# Substitutions in a minibinder against an alphaproteobacterial inclusion body protein

The starting design is an 80-residue minibinder that lays its strands across the strands and adjoining loops of an inclusion body protein from Alphaproteobacteria. All structures and binding effects are computational estimates that await experimental testing.

Target: MATINIMVAVDVETAQSTASGNVITKGLYMIDTTGYEGTAEGGNELTTPCNAGDTLVWTIYPINPSDNIAITGFTGTAVNDKIFQNLGQQKTPAGVVYWTCAINFGTQSGSYQYSLNISMSGKSYTYDPFVKVTAN

Starting design: MFEKKGNFLIRKMEKMEAKIFKEPGFVIIFLIGIEKKPKNAKAATRDEFNYPLVVYDKDLSEEELEKELKKIYKEAFENQ

Predicted structure:
């Protein structure tokens, strides 16, 4: 069982000015701590490889420190099918906000879409990455 | 030294990996393996997750990137 950190950095001005409706298309940069190197501004969604039973941790940062940004929740197949188990917002003792879940131990191998719900300057946006789970 | 993967560059060093997004007007570097924020980085970071974010408000050549990454590496691992 592993902990996989997923880090999101957002250029809020670019993300807001280029969004298609509420869908972020540019300005979002997303990586994880696995060996998978796929991420893209404006196109390709990150696919995070993991095993059933792994822990995922999400953090989000504004590229401009004066901007306000937060993950407000998750939707999509991984949520609806309970692949993300015990998904919730947490705080470190220093007050730093993060989100975490466990990948349901019984999850079958496959790719599962999820949506990050992101608040930027009081407005709601989405971004749709994936997890690729290997069953135990 | 620099490996291009999709929309970013990777620089792997002995104790640190950098994933770099270059844009007109800024560069974003995700640092993996560093436990403390680099001294002179303009970054938001979370100490508990060891993922310093370094932002430069101008574009950097690969030569300038290598210089900056070596400086970060030295500060983190060689000046202890």
């Amino acid at each position: 069982m592993a902990t996989i950190n997923i880090m999101v950095a957002v250029d809020v001005e670019t993300a807001q000015s280029t969004a298609s409706g509420n869908v972020i298309t540019k300005g979002l940069y997303m990586i994880d701590t696995t060996g998978y190197e796929g991420t893209a501004e404006g196109g390709n969604e990150l696919t995070t490889p993991c095993n059933a039973g792994d822990t995922l941790v999400w953090t989000i940062y504004p590229i401009n420190p004066s901007d306000n940004i937060a993950i407000t929740g998750f939707t999509g197949t991984a949520v609806n099918d309970k692949i993300f188990q015990n998904l919730g917002q947490q705080k470190t003792p220093a007050g730093v906000v993060y989100w975490t879940c466990a990948i349901n131990f019984g999850t079958q191998s496959g790719s599962y879409q999820y949506s990050l719900n992101i608040s930027m300057s009081g407005k709601s946006y989405t971004y749709d990455p994936f997890v690729k789970v290997t069953a135990n | 030294m620099f490996e291009k993967k999709g929309n970013f560059l990777i620089r792997k060093m002995e104790k640190m990996e950098a994933k770099i997004f270059k844009e007109p007007g800024f560069v974003i570097i995700f640092l993996i393996g560093i436990e403390k924020k680099p001294k002179n980085a303009k970054a938001a970071t979370r100490d508990e997750f060891n993922y310093p974010l370094v932002v430069y408000d101008k574009d950097l050549s690969e030569e300038e990137l290598e210089k900056e990454l070596k400086k970060i590496y030295k500060e983190a691992f060689e000046n202890q």

Binder Phe21, Ile28 and Phe30 cover a hydrophobic patch formed by target Met7, Ala9, Tyr29, Ile31 and Ile63. Binder Lys19 hydrogen-bonds to the backbone of target Asp32, and binder Glu23 to target Tyr29. From a loop, binder Phe49 reaches target Val57 and Tyr98.

## F8L and I28P

Predicted affinity decreases with F8L and I28P. The mutant cannot be placed reliably, so the fate of the original contacts with target Thr39, Tyr29 and Ile63 is unknown. Proline lacks a backbone amide hydrogen and may disturb the binder's fourth strand.

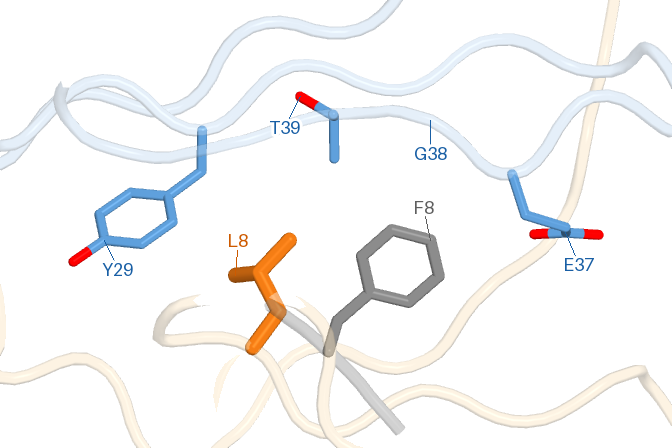
F8L overlaid on the starting pose, with the old side chain gray, the new one orange, and target residues, including Tyr29 and Thr39, blue. These views use one predicted model apiece and draw its polar contacts as dashes; the text counts only contacts that most of the models share.

## F26M, I28W, L53Y and V55M

Together, F26M, I28W, L53Y and V55M are predicted to be deleterious. The original side chains meet target Met7, Tyr29 and Ile63. Bulkier rings might crowd this surface, but there is no dependable model to check.

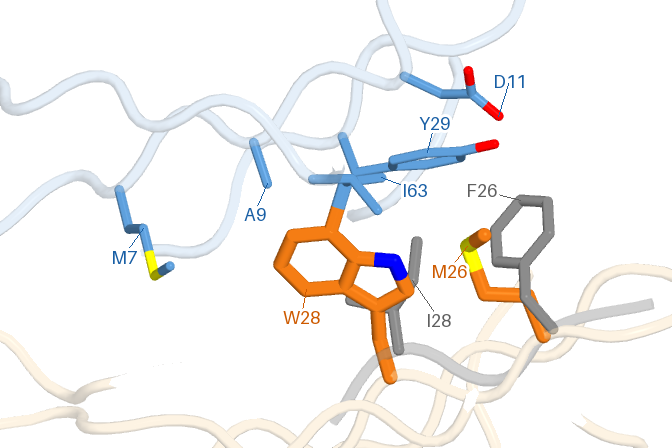
I28W and F26M, with target Tyr29 and Ile63.

## I28T, R46F, Y51F and V55E

Predicted binding is weaker with I28T, R46F, Y51F and V55E. No convincing complex emerges. Binder Ile28 and Val55 both originally rest on target Ile63, which may be a poor partner for polar threonine and charged glutamate.

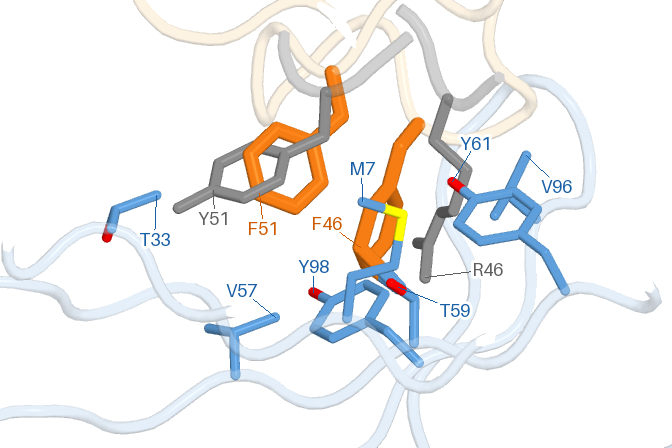
R46F and Y51F, with target Met7, Val96 and Tyr98.

## F8L and T45A

Predicted affinity increases greatly with F8L and T45A, and this mutant becomes the working design. Binder Leu8, in the second strand, meets target Ile31, whereas phenylalanine lay against target Thr39. In the fifth strand, binder Ala45 settles on target Tyr61, where threonine had no stable contact. Either new nonpolar pairing could account for the gain.

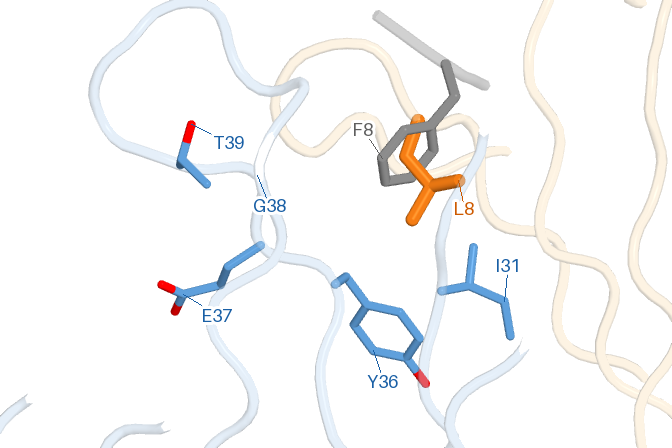
F8L, with target Ile31 and Thr39.

## I28P, A45P and Y51F

The combination of I28P, A45P and Y51F is predicted to be deleterious. The binder shifts, its Pro28 losing target Ile63 and its Pro45 losing target Tyr61, perhaps because prolines distort the strands. Without a hydroxyl, binder Phe51 also drops the working design's hydrogen bond to target Asn5.

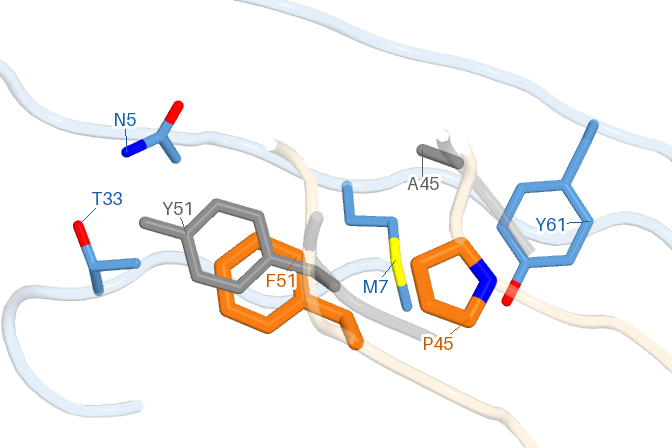
Y51F and A45P, with target Asn5 and Tyr61.

## K5Y, I32L and A43M

With K5Y, I32L and A43M, predicted affinity decreases. Binder Tyr5 stays on target Tyr36, binder Leu32 remains a marginal contact, and binder Met43 engages target Tyr61 more fully than alanine did. These contacts do not explain the decline.

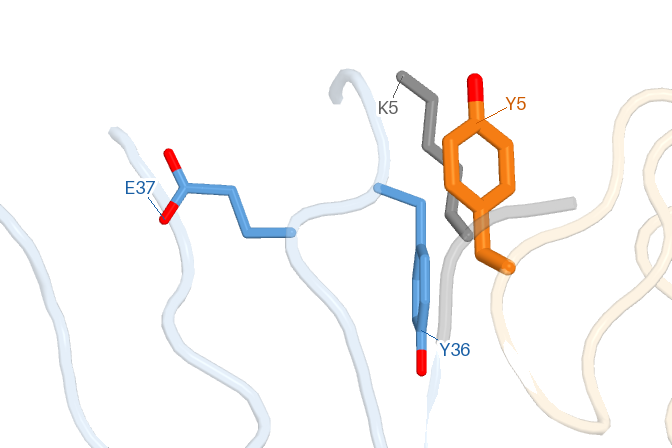
K5Y, with target Tyr36 and Glu37.

## L8I, K12E and I28T

L8I, K12E and I28T make predicted binding much weaker. Binder residue 8 moves from target Ile31 to Glu41, while binder Glu12 only grazes target Tyr36. Binder Thr28 loses target Tyr29 and scarcely reaches Ile63, and binder Phe30 also leaves that tyrosine. Poorer coverage of the hydrophobic patch is a plausible cause.

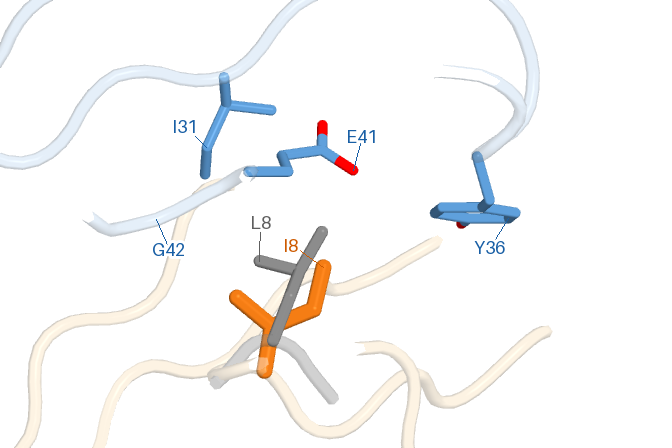
L8I, with target Ile31 and Glu41.

## E23D, K42I, E48L and V55L

E23D, K42I, E48L and V55L are together predicted to be strongly deleterious. Binder Asp23, probably too short, loses the hydrogen bond to target Tyr29, and binder Phe21 and Phe30 lose part of their packing. Binder Ile42 makes no lasting contact, Leu48 trades target Thr92 for Tyr98, and binder Leu55 retains target Ile63.

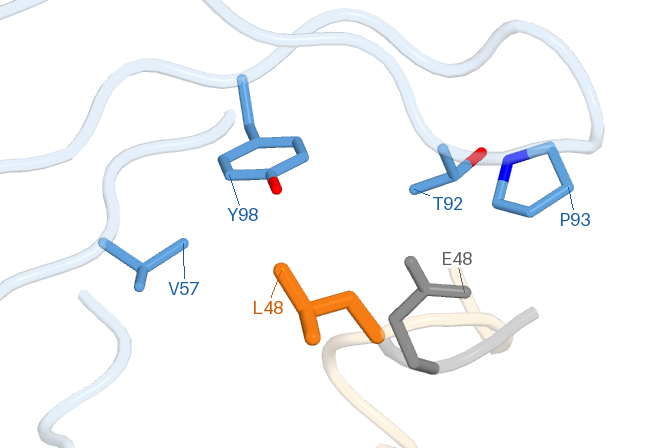
E48L, with target Thr92 and Tyr98.

## A41V, A43S and Y51N

A41V, A43S and Y51N are predicted to be neutral as a set. Binder Val41 and Ser43 form no steady contacts. Binder Asn51 keeps target Met7 but gives up Thr33 and the hydrogen bond to Asn5. New packing of binder Leu53 against target Tyr61 may compensate.

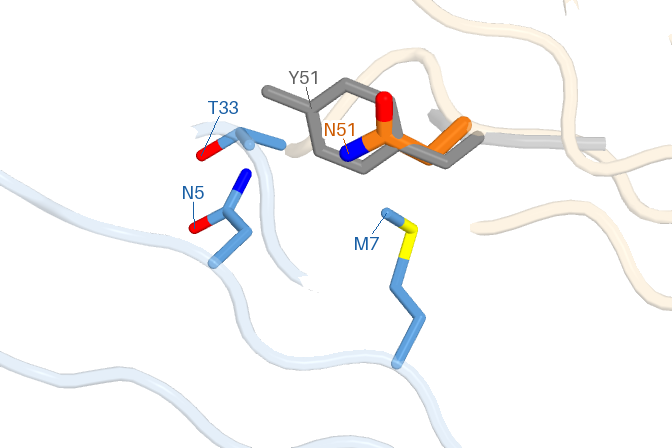
Y51N, with target Asn5, Met7 and Thr33.

## F30L, K42R and A45L

Predicted affinity decreases sharply with F30L, K42R and A45L. The smaller binder Leu30 no longer reaches target Ala9 or Tyr29, and binder residue 45 moves from target Tyr61 to Thr59. New contacts, including a hydrogen bond from binder Arg42 to the backbone of target Ile63, apparently cannot offset the losses.

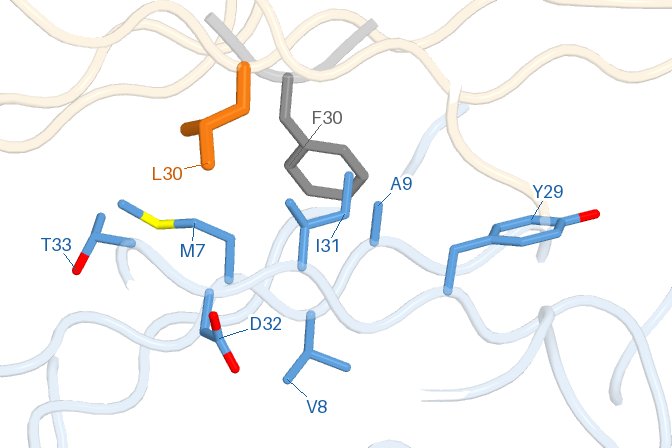
F30L, with target Met7, Ala9, Tyr29 and Ile31.

## L8I and Y51N

Predicted binding is essentially unchanged by L8I and Y51N. Binder Ile8 only brushes target Ile31, and binder Asn51 again keeps just target Met7, while binder Ile32 picks up target Thr33. The hydrogen bond from binder Tyr51 to target Asn5 thus appears dispensable.

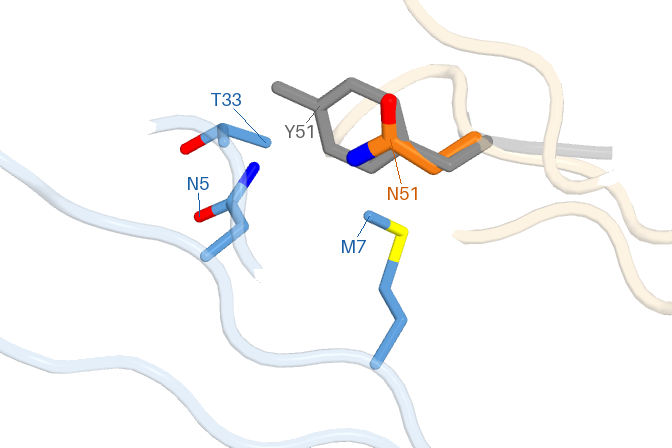
Y51N, with target Asn5, Met7 and Thr33.

## I28V, F30M, A43E and L53M

The mutant carrying I28V, F30M, A43E and L53M has far weaker predicted binding. Binder residues 28 and 30 both lose target Tyr29, and binder residues 30 and 53 lose target Ala9. Binder Met53 turns to target Met7 and Tyr61, while binder Glu43 merely skims target Val96. Thinner central packing is again a likely cause.

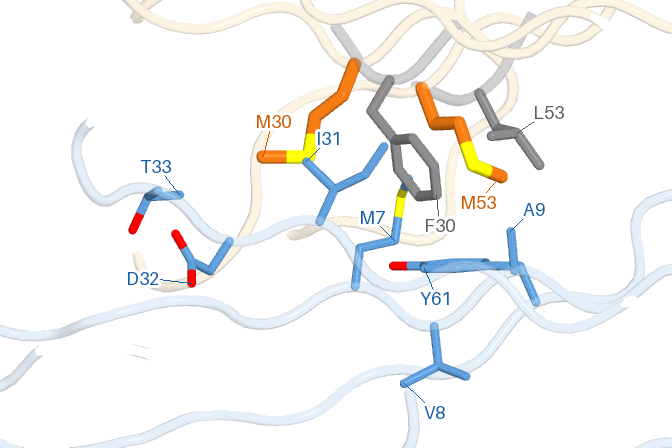
F30M and L53M, with target Met7, Ala9 and Tyr61.

## I28P, N40G and Y51N

I28P, N40G and Y51N are jointly predicted to be highly deleterious. No reliable binding geometry is found. Binder Asn40 had no steady contact and Y51N is tolerated in other mutants, so suspicion falls on the proline, which replaces a strand residue facing target Tyr29 and Ile63.

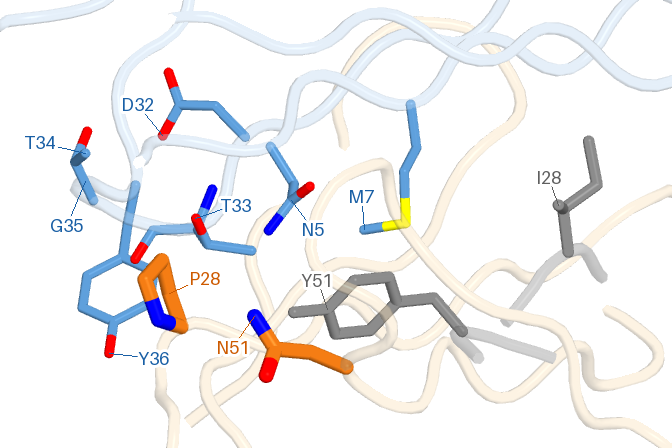
Y51N and I28P overlaid on the working design's pose, with target Asn5, Met7 and Thr33.

## E23L and E48G

With E23L and E48G, predicted affinity decreases steeply. The mutant's placement is uncertain. However, leucine cannot reproduce the hydrogen bond to target Tyr29, and glycine removes the loop side chain that lay against target Thr92.

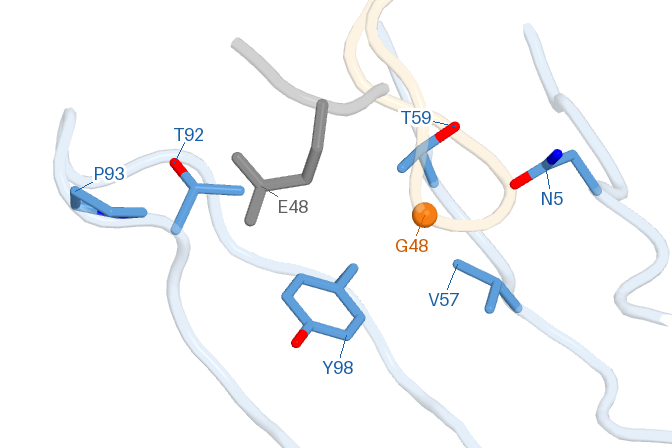
E48G overlaid on the working design's pose, with target Thr92 and Tyr98.

## F21E and F30Y

Predicted binding is much weaker after F21E and F30Y. Binder Glu21 keeps target Tyr29 but loses Ile31, and binder Tyr30 loses target Ala9 and Tyr29. Both substitutions bring polar groups to a largely nonpolar surface, where shedding their bound water is probably costly.

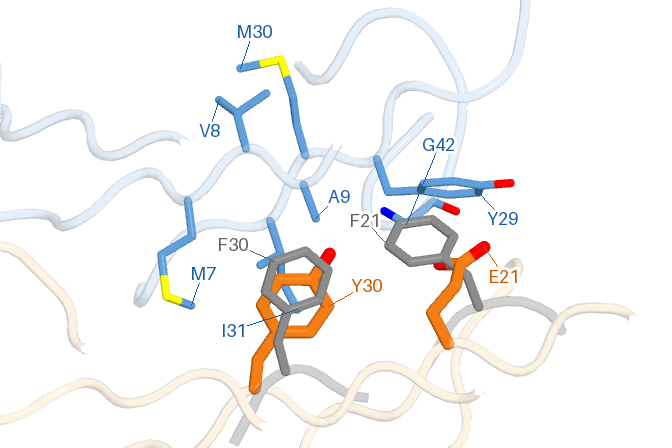
F30Y and F21E, with target Ala9, Tyr29 and Ile31.

## K19H and F30Y

Pairing K19H with F30Y is predicted to be strongly deleterious. The complex cannot be modelled with confidence. Histidine may fall short of the target Asp32 backbone that lysine reaches, and the tyrosine hydroxyl may fit poorly in the hydrophobic patch.

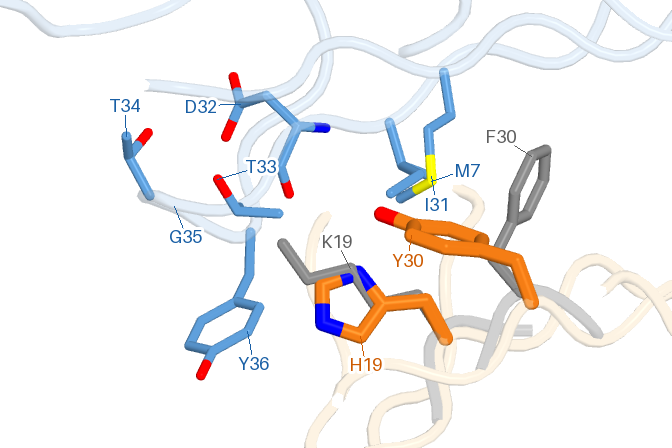
F30Y and K19H overlaid on the working design's pose, with target Met7, Ile31 and Asp32.

## E48T, F49I and P52A

E48T, F49I and P52A are together predicted to be beneficial, and all enter the working design. Binder loop residues 48 and 49 leave target Val57, Thr59, Thr92 and Tyr98 for Asn5, which the threonine touches only lightly. Binder Tyr51 switches its hydrogen bond from target Asn5 to Thr59 and gains target Tyr61. Binder Ala52 makes no stable contact, but removing proline may permit this rearrangement.

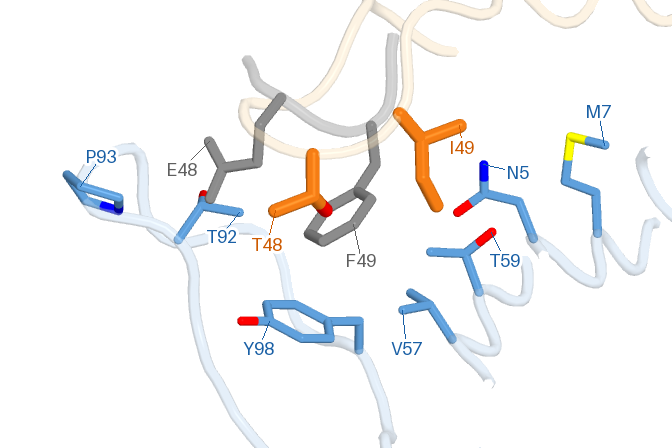
F49I and E48T, with target Asn5, Thr92 and Tyr98.

## L8I, E23N and F30Y

Predicted affinity decreases greatly with L8I, E23N and F30Y. Binder residue 8 loses its current partner, target Tyr36, while binder Asn23 preserves the hydrogen bond to target Tyr29. Binder Tyr30 bonds to that residue's backbone but loses packing on target Val8, Ala9 and Tyr29, seemingly a poor exchange.

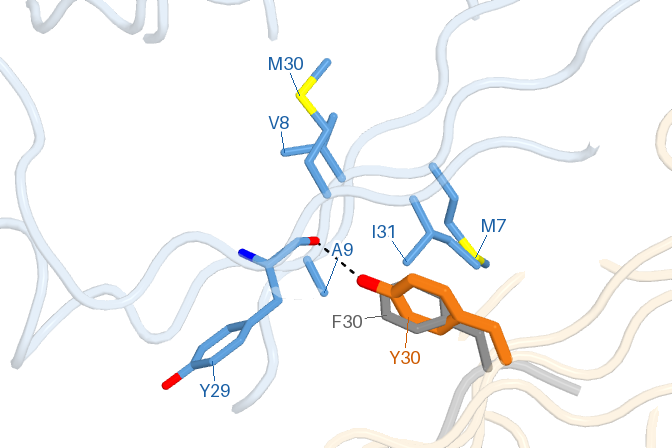
F30Y, with target Val8, Ala9 and Tyr29.

## K12V, K42I, D47T and L53F

Predicted binding is much stronger with K12V, K42I, D47T and L53F, and all are retained. Binder Phe53 extends from target Ala9 to Tyr61 and Ile63, and binder Ile42 holds target Ile63 as well as Pro65. Binder Thr47 leaves target Thr92 to hydrogen-bond with Asn5 and rest on Tyr98, while binder Val12 stays off the interface. Broader nonpolar coverage and the new bond may outweigh packing lost elsewhere, although no single substitution can be credited.

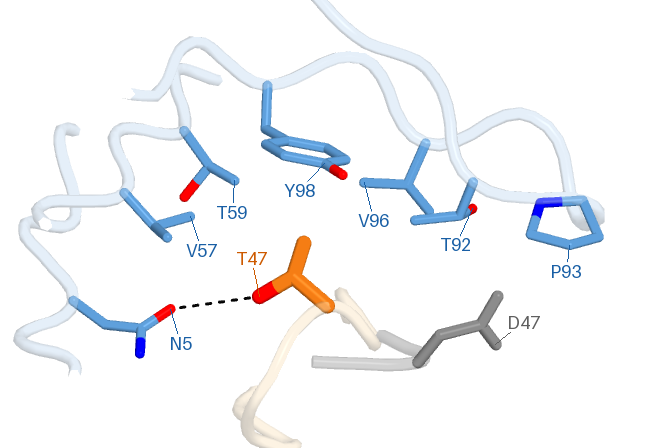
D47T, with target Asn5, Thr92 and Tyr98.

## The combined substitutions

The best design overall carries F8L, K12V, K42I, T45A, D47T, E48T, F49I, P52A and L53F. Its interface is modelled confidently, and its predicted binding is far stronger than that of the starting design.

Final design: MFEKKGNLLIRVMEKMEAKIFKEPGFVIIFLIGIEKKPKNAIAAARTTINYAFVVYDKDLSEEELEKELKKIYKEAFENQ

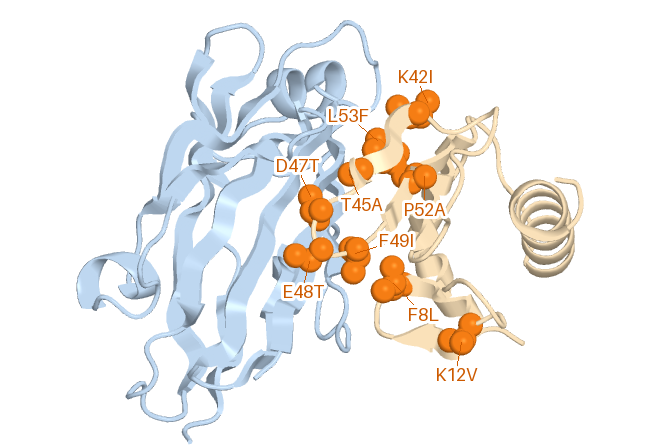
The final complex, with the target pale blue, the binder pale orange and the substituted side chains as orange spheres.

The predictions favor a hydrophobic center, with binder Phe21, Ile28 and Phe30 covering target Met7, Ala9, Tyr29 and Ile31. Beside it, binder Lys19 and Glu23 provide polar side chains long enough to bond with the target's Asp32 backbone and Tyr29.

Around target Tyr61, Ile63 and Pro65, the favored binder combines a small Ala45, an aliphatic Ile42 and an aromatic Phe53. Its loop offers hydrogen bonds from Thr47 and Thr48 to target Asn5, and nonpolar packing from Ile49 to target Met7. Binder position 51 appears more permissive, at least before the loop rearranges.

The predictions argue against introducing strand prolines, placing charges on the hydrophobic patch, or giving up the hydrogen bond to target Tyr29. Every mutant that replaces binder Ile28 or Phe30 has weaker predicted binding, so both are best kept, although neither is tested alone.